# Side-chain swaps in a minibinder against a HicB-like antitoxin

Target sequence: MSTFAIIVERAEDGGYGAWSPDLPGCVALGDTPEETLQEMRQAIQGHLDVMRERGEPLPSPRTVIATTVDAA

Starting binder sequence: SEREEEFIRKFKERFIALAGKSSFEEQVRKGKRLLRLMLKRVLGMPDERAKRIMRKVEELLKENEEELRKMSPEEIAERFAEFYEEAKQ

The two are predicted to dock like this:
Amino acid sequence: MSTFAIIVERAEDGGYGAWSPDLPGCVALGDTPEETLQEMRQAIQGHLDVMRERGEPLPSPRTVIATTVDAA
Amino acid sequence: SEREEEFIRKFKERFIALAGKSSFEEQVRKGKRLLRLMLKRVLGMPDERAKRIMRKVEELLKENEEELRKMSPEEIAERFAEFYEEAKQ
């Protein structure tokens, strides 16, 4: 079992995009942060399913914590 | 290069998946958003360079709009890739 970090960011057109430092090339889009997160969960699963079908080694995610801090 | 070929392939695959039953306008908007995201997060491109590339891609999209409206999502994905190749020079 592996855990992949998801980052959701604002796009310039007012929508959102998601990516993972643990799975380069796997991305998703959405119109809200929640939708984008849901789309990214599905995209990650689909990406891993394809890797399994092709017999490719699954990545070992290295992200342990992602958080925010307030800056002055 | 092999990295650039992989980037192009992944972009086209993802664009086609996102296109679905979207209108032409939505496909273009999603394509631009997807390309911008991937330049930054897959290629690690500096923001100013990515902005410059996207401005050129947007110009090419406008110049070719009538042709693009007649295309399938697969064909539009190919055109996005061609515009990116031109813009990055």

The target is a bacterial protein containing a HicB-like antitoxin domain, and the binder is a helical protein of 89 residues. At the site, the target's strands present Gly17, Trp19 and Leu29, which form a largely nonpolar patch with its loop residue Val27. The target's acidic Glu9, Glu12, Asp13 and Asp31 lie nearby. The binder meets this surface mainly through helix 2, with further contacts from helix 1.

All effects on binding described here, like the structures behind them, are computed predictions rather than laboratory measurements. Each variant is compared with the baseline, the best design so far. Residues belong to the binder unless identified as the target's.

## Helix 2 and the target's strands

The variant K10A/R41K is predicted to bind more weakly than the starting design. In helix 2, Lys41 retains Arg41's salt bridge to target Glu9 and its packing against target Trp19, but neighbouring Lys40 loses its own bridge to that glutamate. In helix 1, Ala10 gives up Lys10's faint contact with target Pro24 and Gly25. Either swap could be responsible.

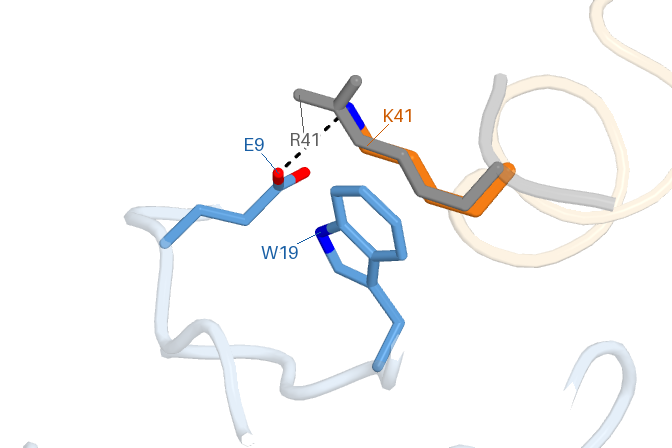
R41K beside target Glu9 and Trp19, with the old side chain in gray, the new one in orange and target residues in blue. The close-ups each come from a single predicted structure, whose polar contacts are dashed; the text counts only contacts that most of the models share.

R33E/L37V is also predicted to bind more weakly. Arg33 lies against target Ala11, Gly15 and Leu29, pairs with target Asp13 and hydrogen-bonds to the backbone of target Gly30. Glu33 finds the backbone of target Glu12 instead, but puts a negative charge beside the aspartate. Leu37 covers target Glu9, Gly17 and Val27, whereas the shorter valine reaches only the last. Arg36 and Lys40 lose their salt bridges too, so repulsion and lost contact may both contribute.

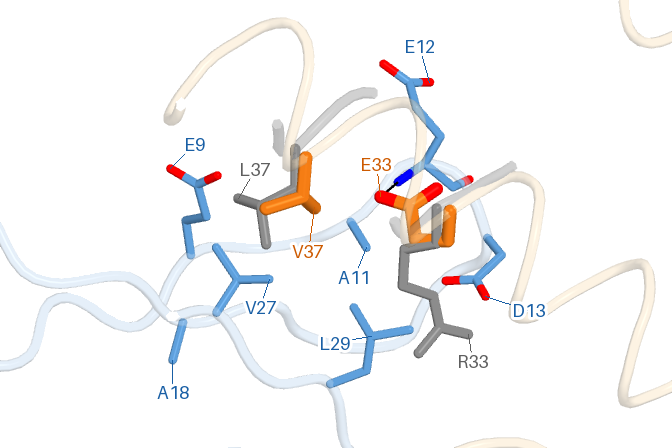
R33E/L37V among target residues including Glu12, Asp13, Val27 and Leu29.

With L34K/L37M, the binder is predicted to bind much more weakly, and no reliable bound arrangement emerges. Leu34 originally brushes target Val27 and Leu29, so lysine may bring a charge onto a nonpolar surface. Methionine, though hydrophobic, may fit less well than the branched Leu37.

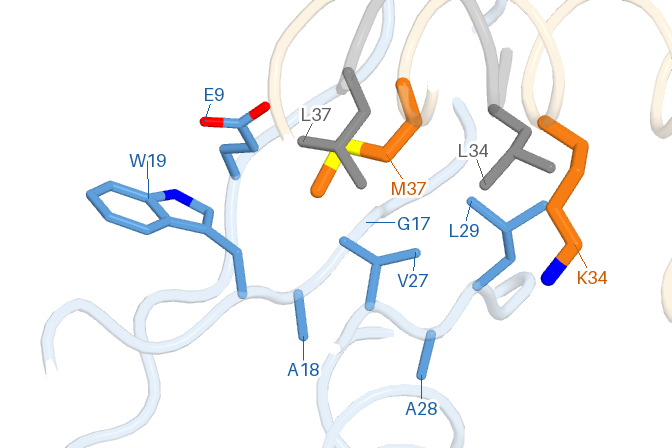
L34K/L37M with target Gly17, Trp19, Val27 and Leu29.

K30V/L37E is predicted to bind far more weakly, leaving the binder's placement uncertain. Valine shortens a side chain that rested on target Leu29. Glutamate at 37 would face both nonpolar target Val27 and acidic target Glu9, plausibly shedding water without gaining a complementary partner.

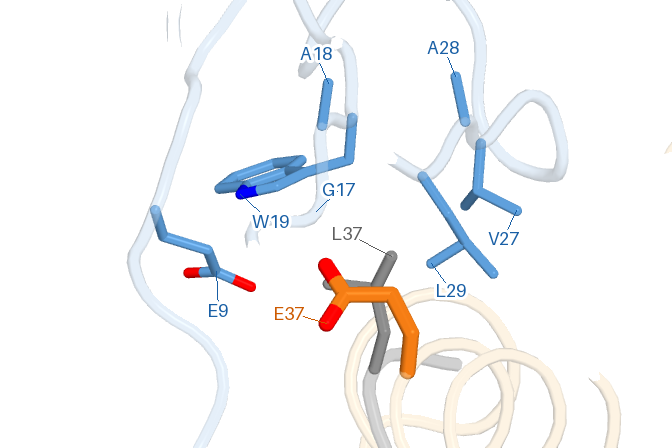
L37E with target Glu9, Gly17 and Val27.

## Helix 1 and the basic side chains of helix 2

The pair R14M/R41I is predicted to bind more weakly. Methionine cannot reproduce the hydrogen bond from Arg14 in helix 1 to the backbone of target Val27, and isoleucine cannot form Arg41's salt bridge to target Glu9. These losses are possible causes, but the modelled complex is too uncertain to show new contacts.

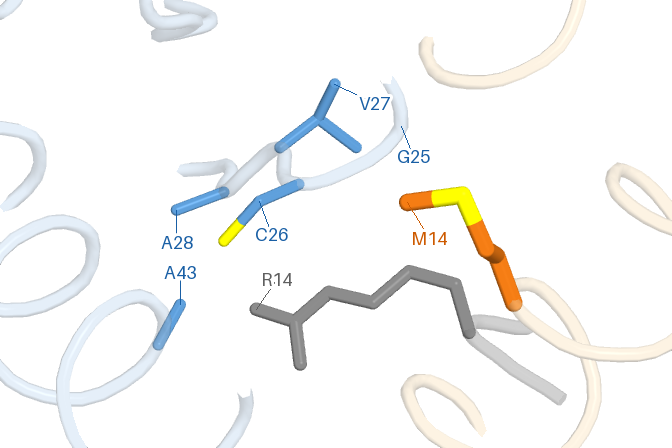
R14M near target Gly25, Cys26 and Val27.

R3F/K30L is predicted to bind about as tightly as the baseline and is not kept. Position 3 makes no lasting target contact with either side chain. Leu30 rests on target Leu29 as lysine did, suggesting that this contact needs only a hydrocarbon surface. Arg33 gains a salt bridge to target Asp31 without evident net benefit.

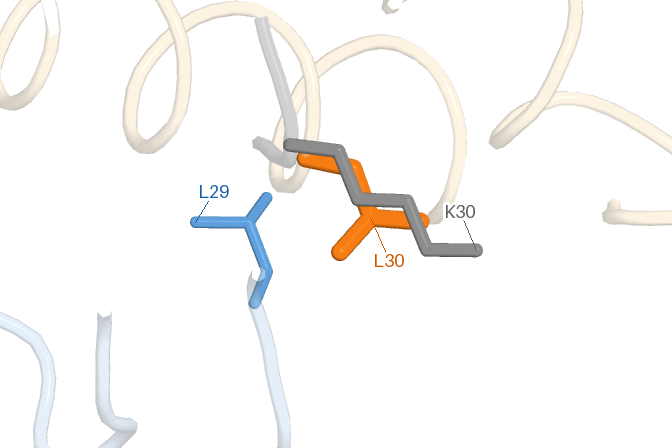
K30L beside target Leu29.

Swapping two adjacent basic residues, K40Y/R41L, gives a variant predicted to bind much more weakly, with no dependable position on the target. Both original side chains pair with target Glu9, and neither replacement is charged. The glutamate probably needs at least one positive partner.

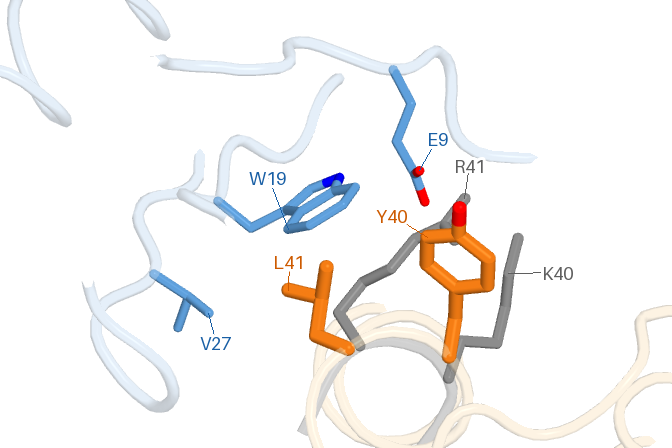
K40Y/R41L with target Glu9, Trp19 and Val27.

R33F/R41I is likewise predicted to bind far more weakly, and its docking is unresolved. Hydrophobic side chains might imitate the packing of an arginine's stem, but they cannot replace the salt bridges to target Asp13 and Glu9. R41I does less harm alongside R14M, which hints at the importance of Arg33 without isolating it.

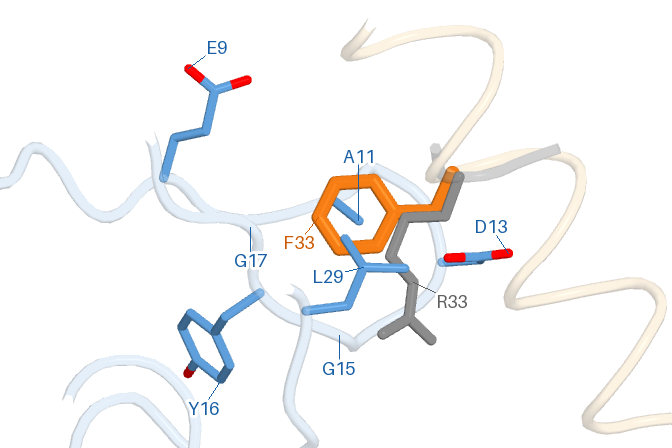
R33F with target Ala11, Asp13, Gly15 and Leu29.

## Around target Val27

L37V/K40R is predicted to bind more weakly. Valine again touches target Val27 while losing target Glu9 and Gly17, and Arg40 fails to maintain lysine's salt bridge. Both swaps preserve chemical class, but a side chain's length and shape also determine what it can reach.

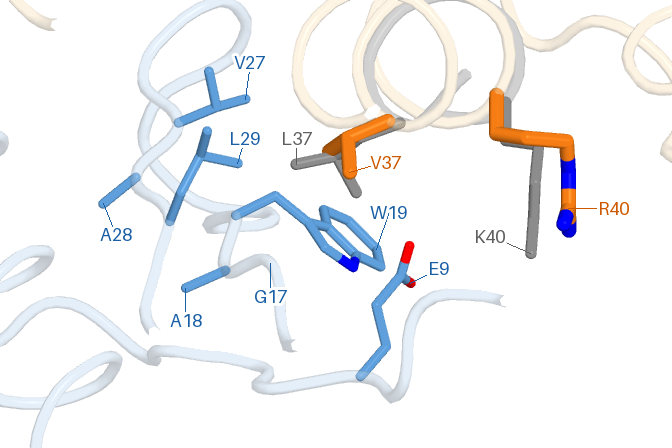
L37V/K40R with target Glu9, Gly17 and Val27.

Carrying R14V/L37K, the binder is predicted to bind much more weakly and cannot be placed with confidence. Valine removes Arg14's hydrogen-bonding group, while lysine puts a charge where leucine covered target Gly17 and Val27. Burying that charge is probably costly even with target Glu9 nearby.

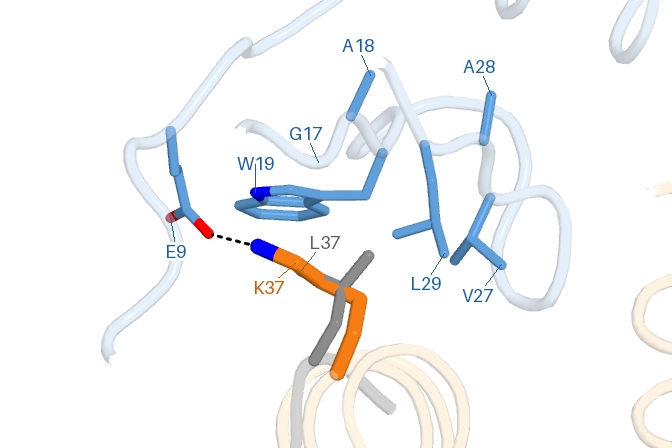
L37K with target Glu9, Gly17, Trp19 and Val27.

K10L/L18M, with both swaps in helix 1, is predicted to bind more tightly and becomes the baseline. Leu10 only grazes target Gly25 and His47, and Met18 takes over leucine's packing against target Leu29. Elsewhere, Glu13 gains a salt bridge to target Arg54, and Arg33 gains one to target Asp31 while losing its hydrogen bond to target Gly30. A small adjustment across the interface may explain the gain, which cannot be assigned to either swap alone.

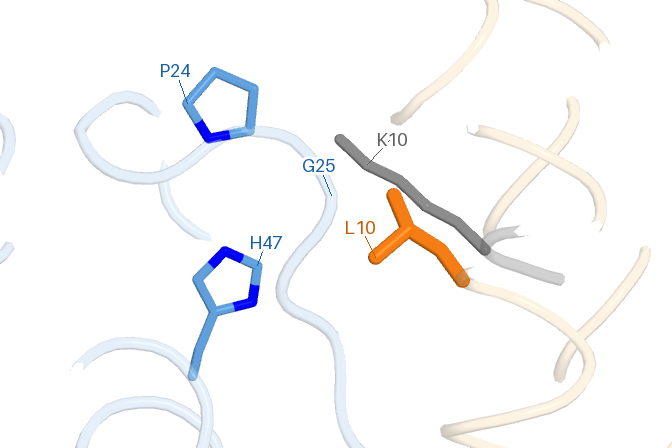
K10L near target Pro24, Gly25 and His47.

Added to this baseline, R14L/K40R is predicted to bind more tightly, and both swaps are carried forward. Local contacts do not explain why: Leu14 only skims target Val27, against which arginine packed, and Arg40 loses the bridge to target Glu9. The Glu13 salt bridge and Met38's contact with target Val27 also disappear. However, Arg33 now hydrogen-bonds to the backbones of target Tyr16 and Gly30, and Arg29 leans on target Asp13, so helix 2 may be seated more favorably.

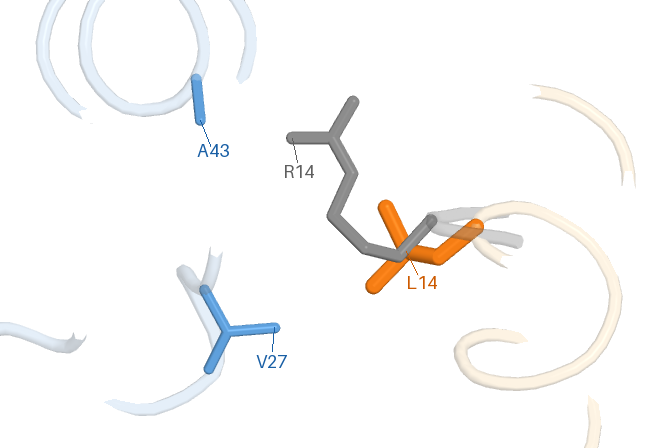
R14L near target Val27 and Ala43.

## The periphery and the acidic loop

S22L/D47E is predicted to bind more tightly and supplies the next baseline. Neither position 22, in a loop, nor position 47, in helix 3, makes sustained contact with the target before or after. Lys30 gains a salt bridge to target Asp31, suggesting an indirect effect whose origin is unclear.

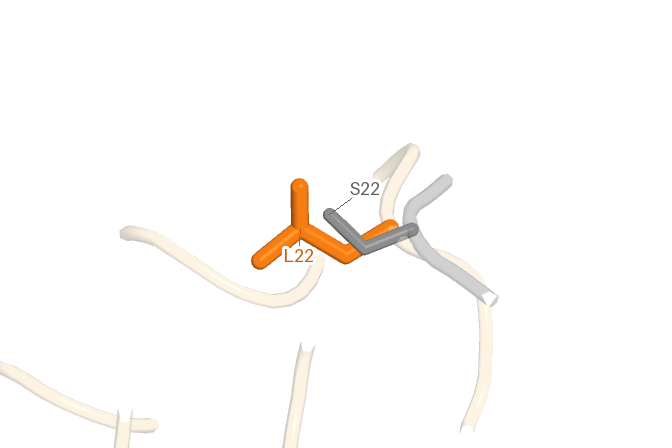
S22L, with no target residue close enough to be drawn.

Predicted binding is essentially unchanged by L10P/R36K, so the baseline stays. Pro10 loses a marginal contact with target Gly25. Lys36 keeps the salt bridge to target Glu12, though not arginine's packing against it, and Glu47 now lies near that same negative charge. Positive charge may matter more than exact shape at position 36.

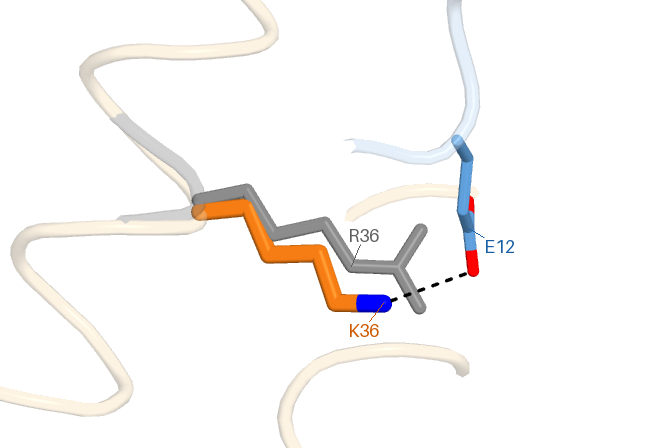
R36K beside target Glu12.

## The middle of helix 2

L10E/L37F is predicted to bind much more weakly. Glu10 brushes target Gly25 as leucine did. Phe37 extends beyond leucine's contacts with target Gly17 and Val27 to reach target Glu9, Ala18, Trp19 and Leu29. Although Arg33 gains a bridge to target Asp31, it loses its bond to target Tyr16, while Met18 leaves target Leu29 and Arg29 leaves target Asp13. The bulky ring may make its contacts at its neighbours' expense, though the new charge at 10 could also contribute.

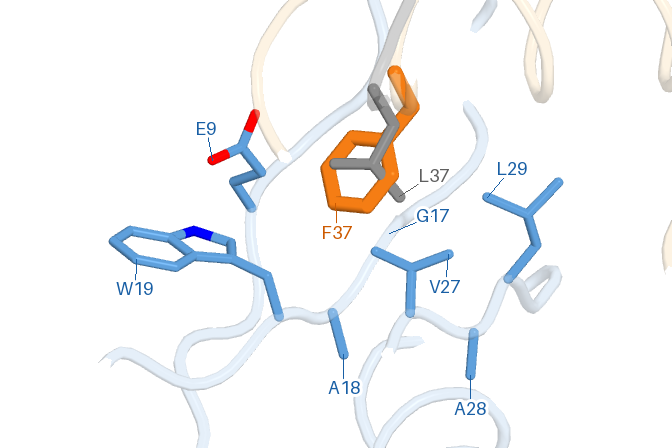
L37F with target Gly17, Ala18, Trp19, Val27 and Leu29.

With R29K/L37K, the design is predicted to bind far more weakly, and no credible complex forms in the prediction. Position 29, previously against target Asp13, keeps its charge, whereas position 37 acquires one. Both variants containing Lys37 fare very poorly, making charge on the nonpolar patch the likelier cause.

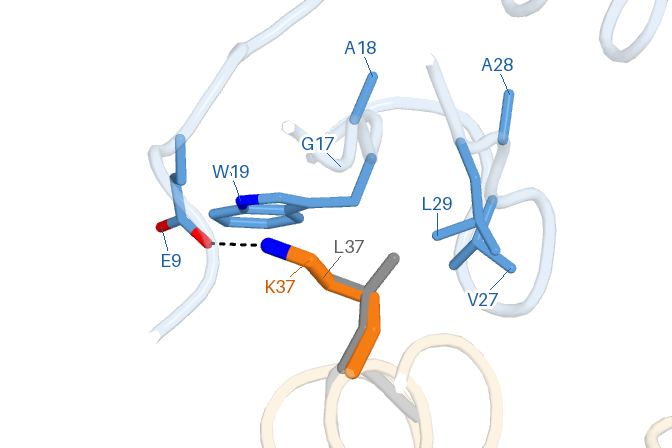
L37K with target Gly17, Val27 and Leu29.

R33L/L37A is predicted to bind much more weakly, with no well-defined binding geometry. Leucine cannot supply Arg33's salt bridge or its hydrogen bonds to the target backbone, and alanine is probably too small to cover target Gly17 and Val27. The two losses cannot be separated.

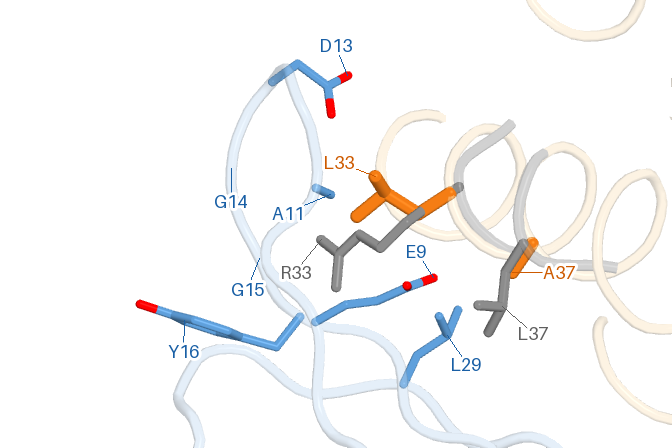
R33L/L37A with target Ala11, Asp13, Tyr16 and Leu29.

## The whole interface

The best design carries K10L/R14L/L18M/S22L/K40R/D47E. It is predicted to bind much more tightly than the starting design, through a confidently modelled interface.

Final binder sequence: SEREEEFIRLFKELFIAMAGKLSFEEQVRKGKRLLRLMLRRVLGMPEERAKRIMRKVEELLKENEEELRKMSPEEIAERFAEFYEEAKQ

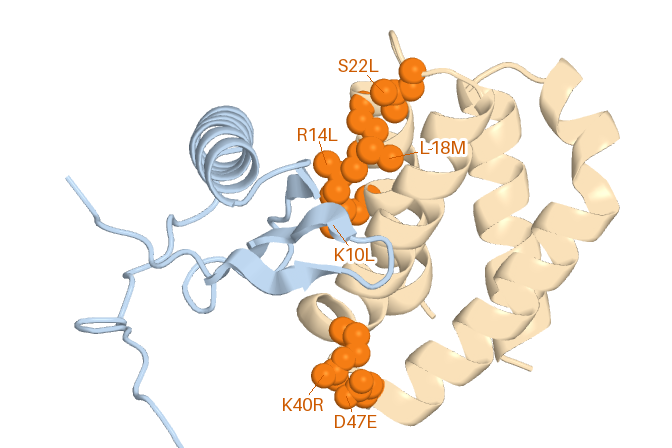
The final complex, with the target in pale blue, the binder in pale orange and side chains that differ from the start as orange spheres.

For this target, the predictions favor a helix with a medium-sized hydrophobic residue flanked by arginines. Leu37 covers target Gly17 and Val27. Arg33 combines packing, a salt bridge to target Asp13 and hydrogen bonds to the target backbone, while Arg41 pairs with target Glu9 and lies against target Trp19. Every variant altering one of these three is predicted to bind more weakly, although each contains a second swap.

Around this core, the predictions favor arginine or lysine at 36, facing target Glu12, and a hydrophobic residue at 18, against target Leu29. Arg29, Lys30 and Val42 add contacts with target Asp13, Asp31 and Gly25, respectively. The predicted gains come from swaps outside the core, in helix 1, at position 40 or away from the contact surface. The changes to avoid are charged, smaller or bulkier side chains at 37, acidic or purely hydrophobic ones at 33, and the loss of a positive partner for target Glu9.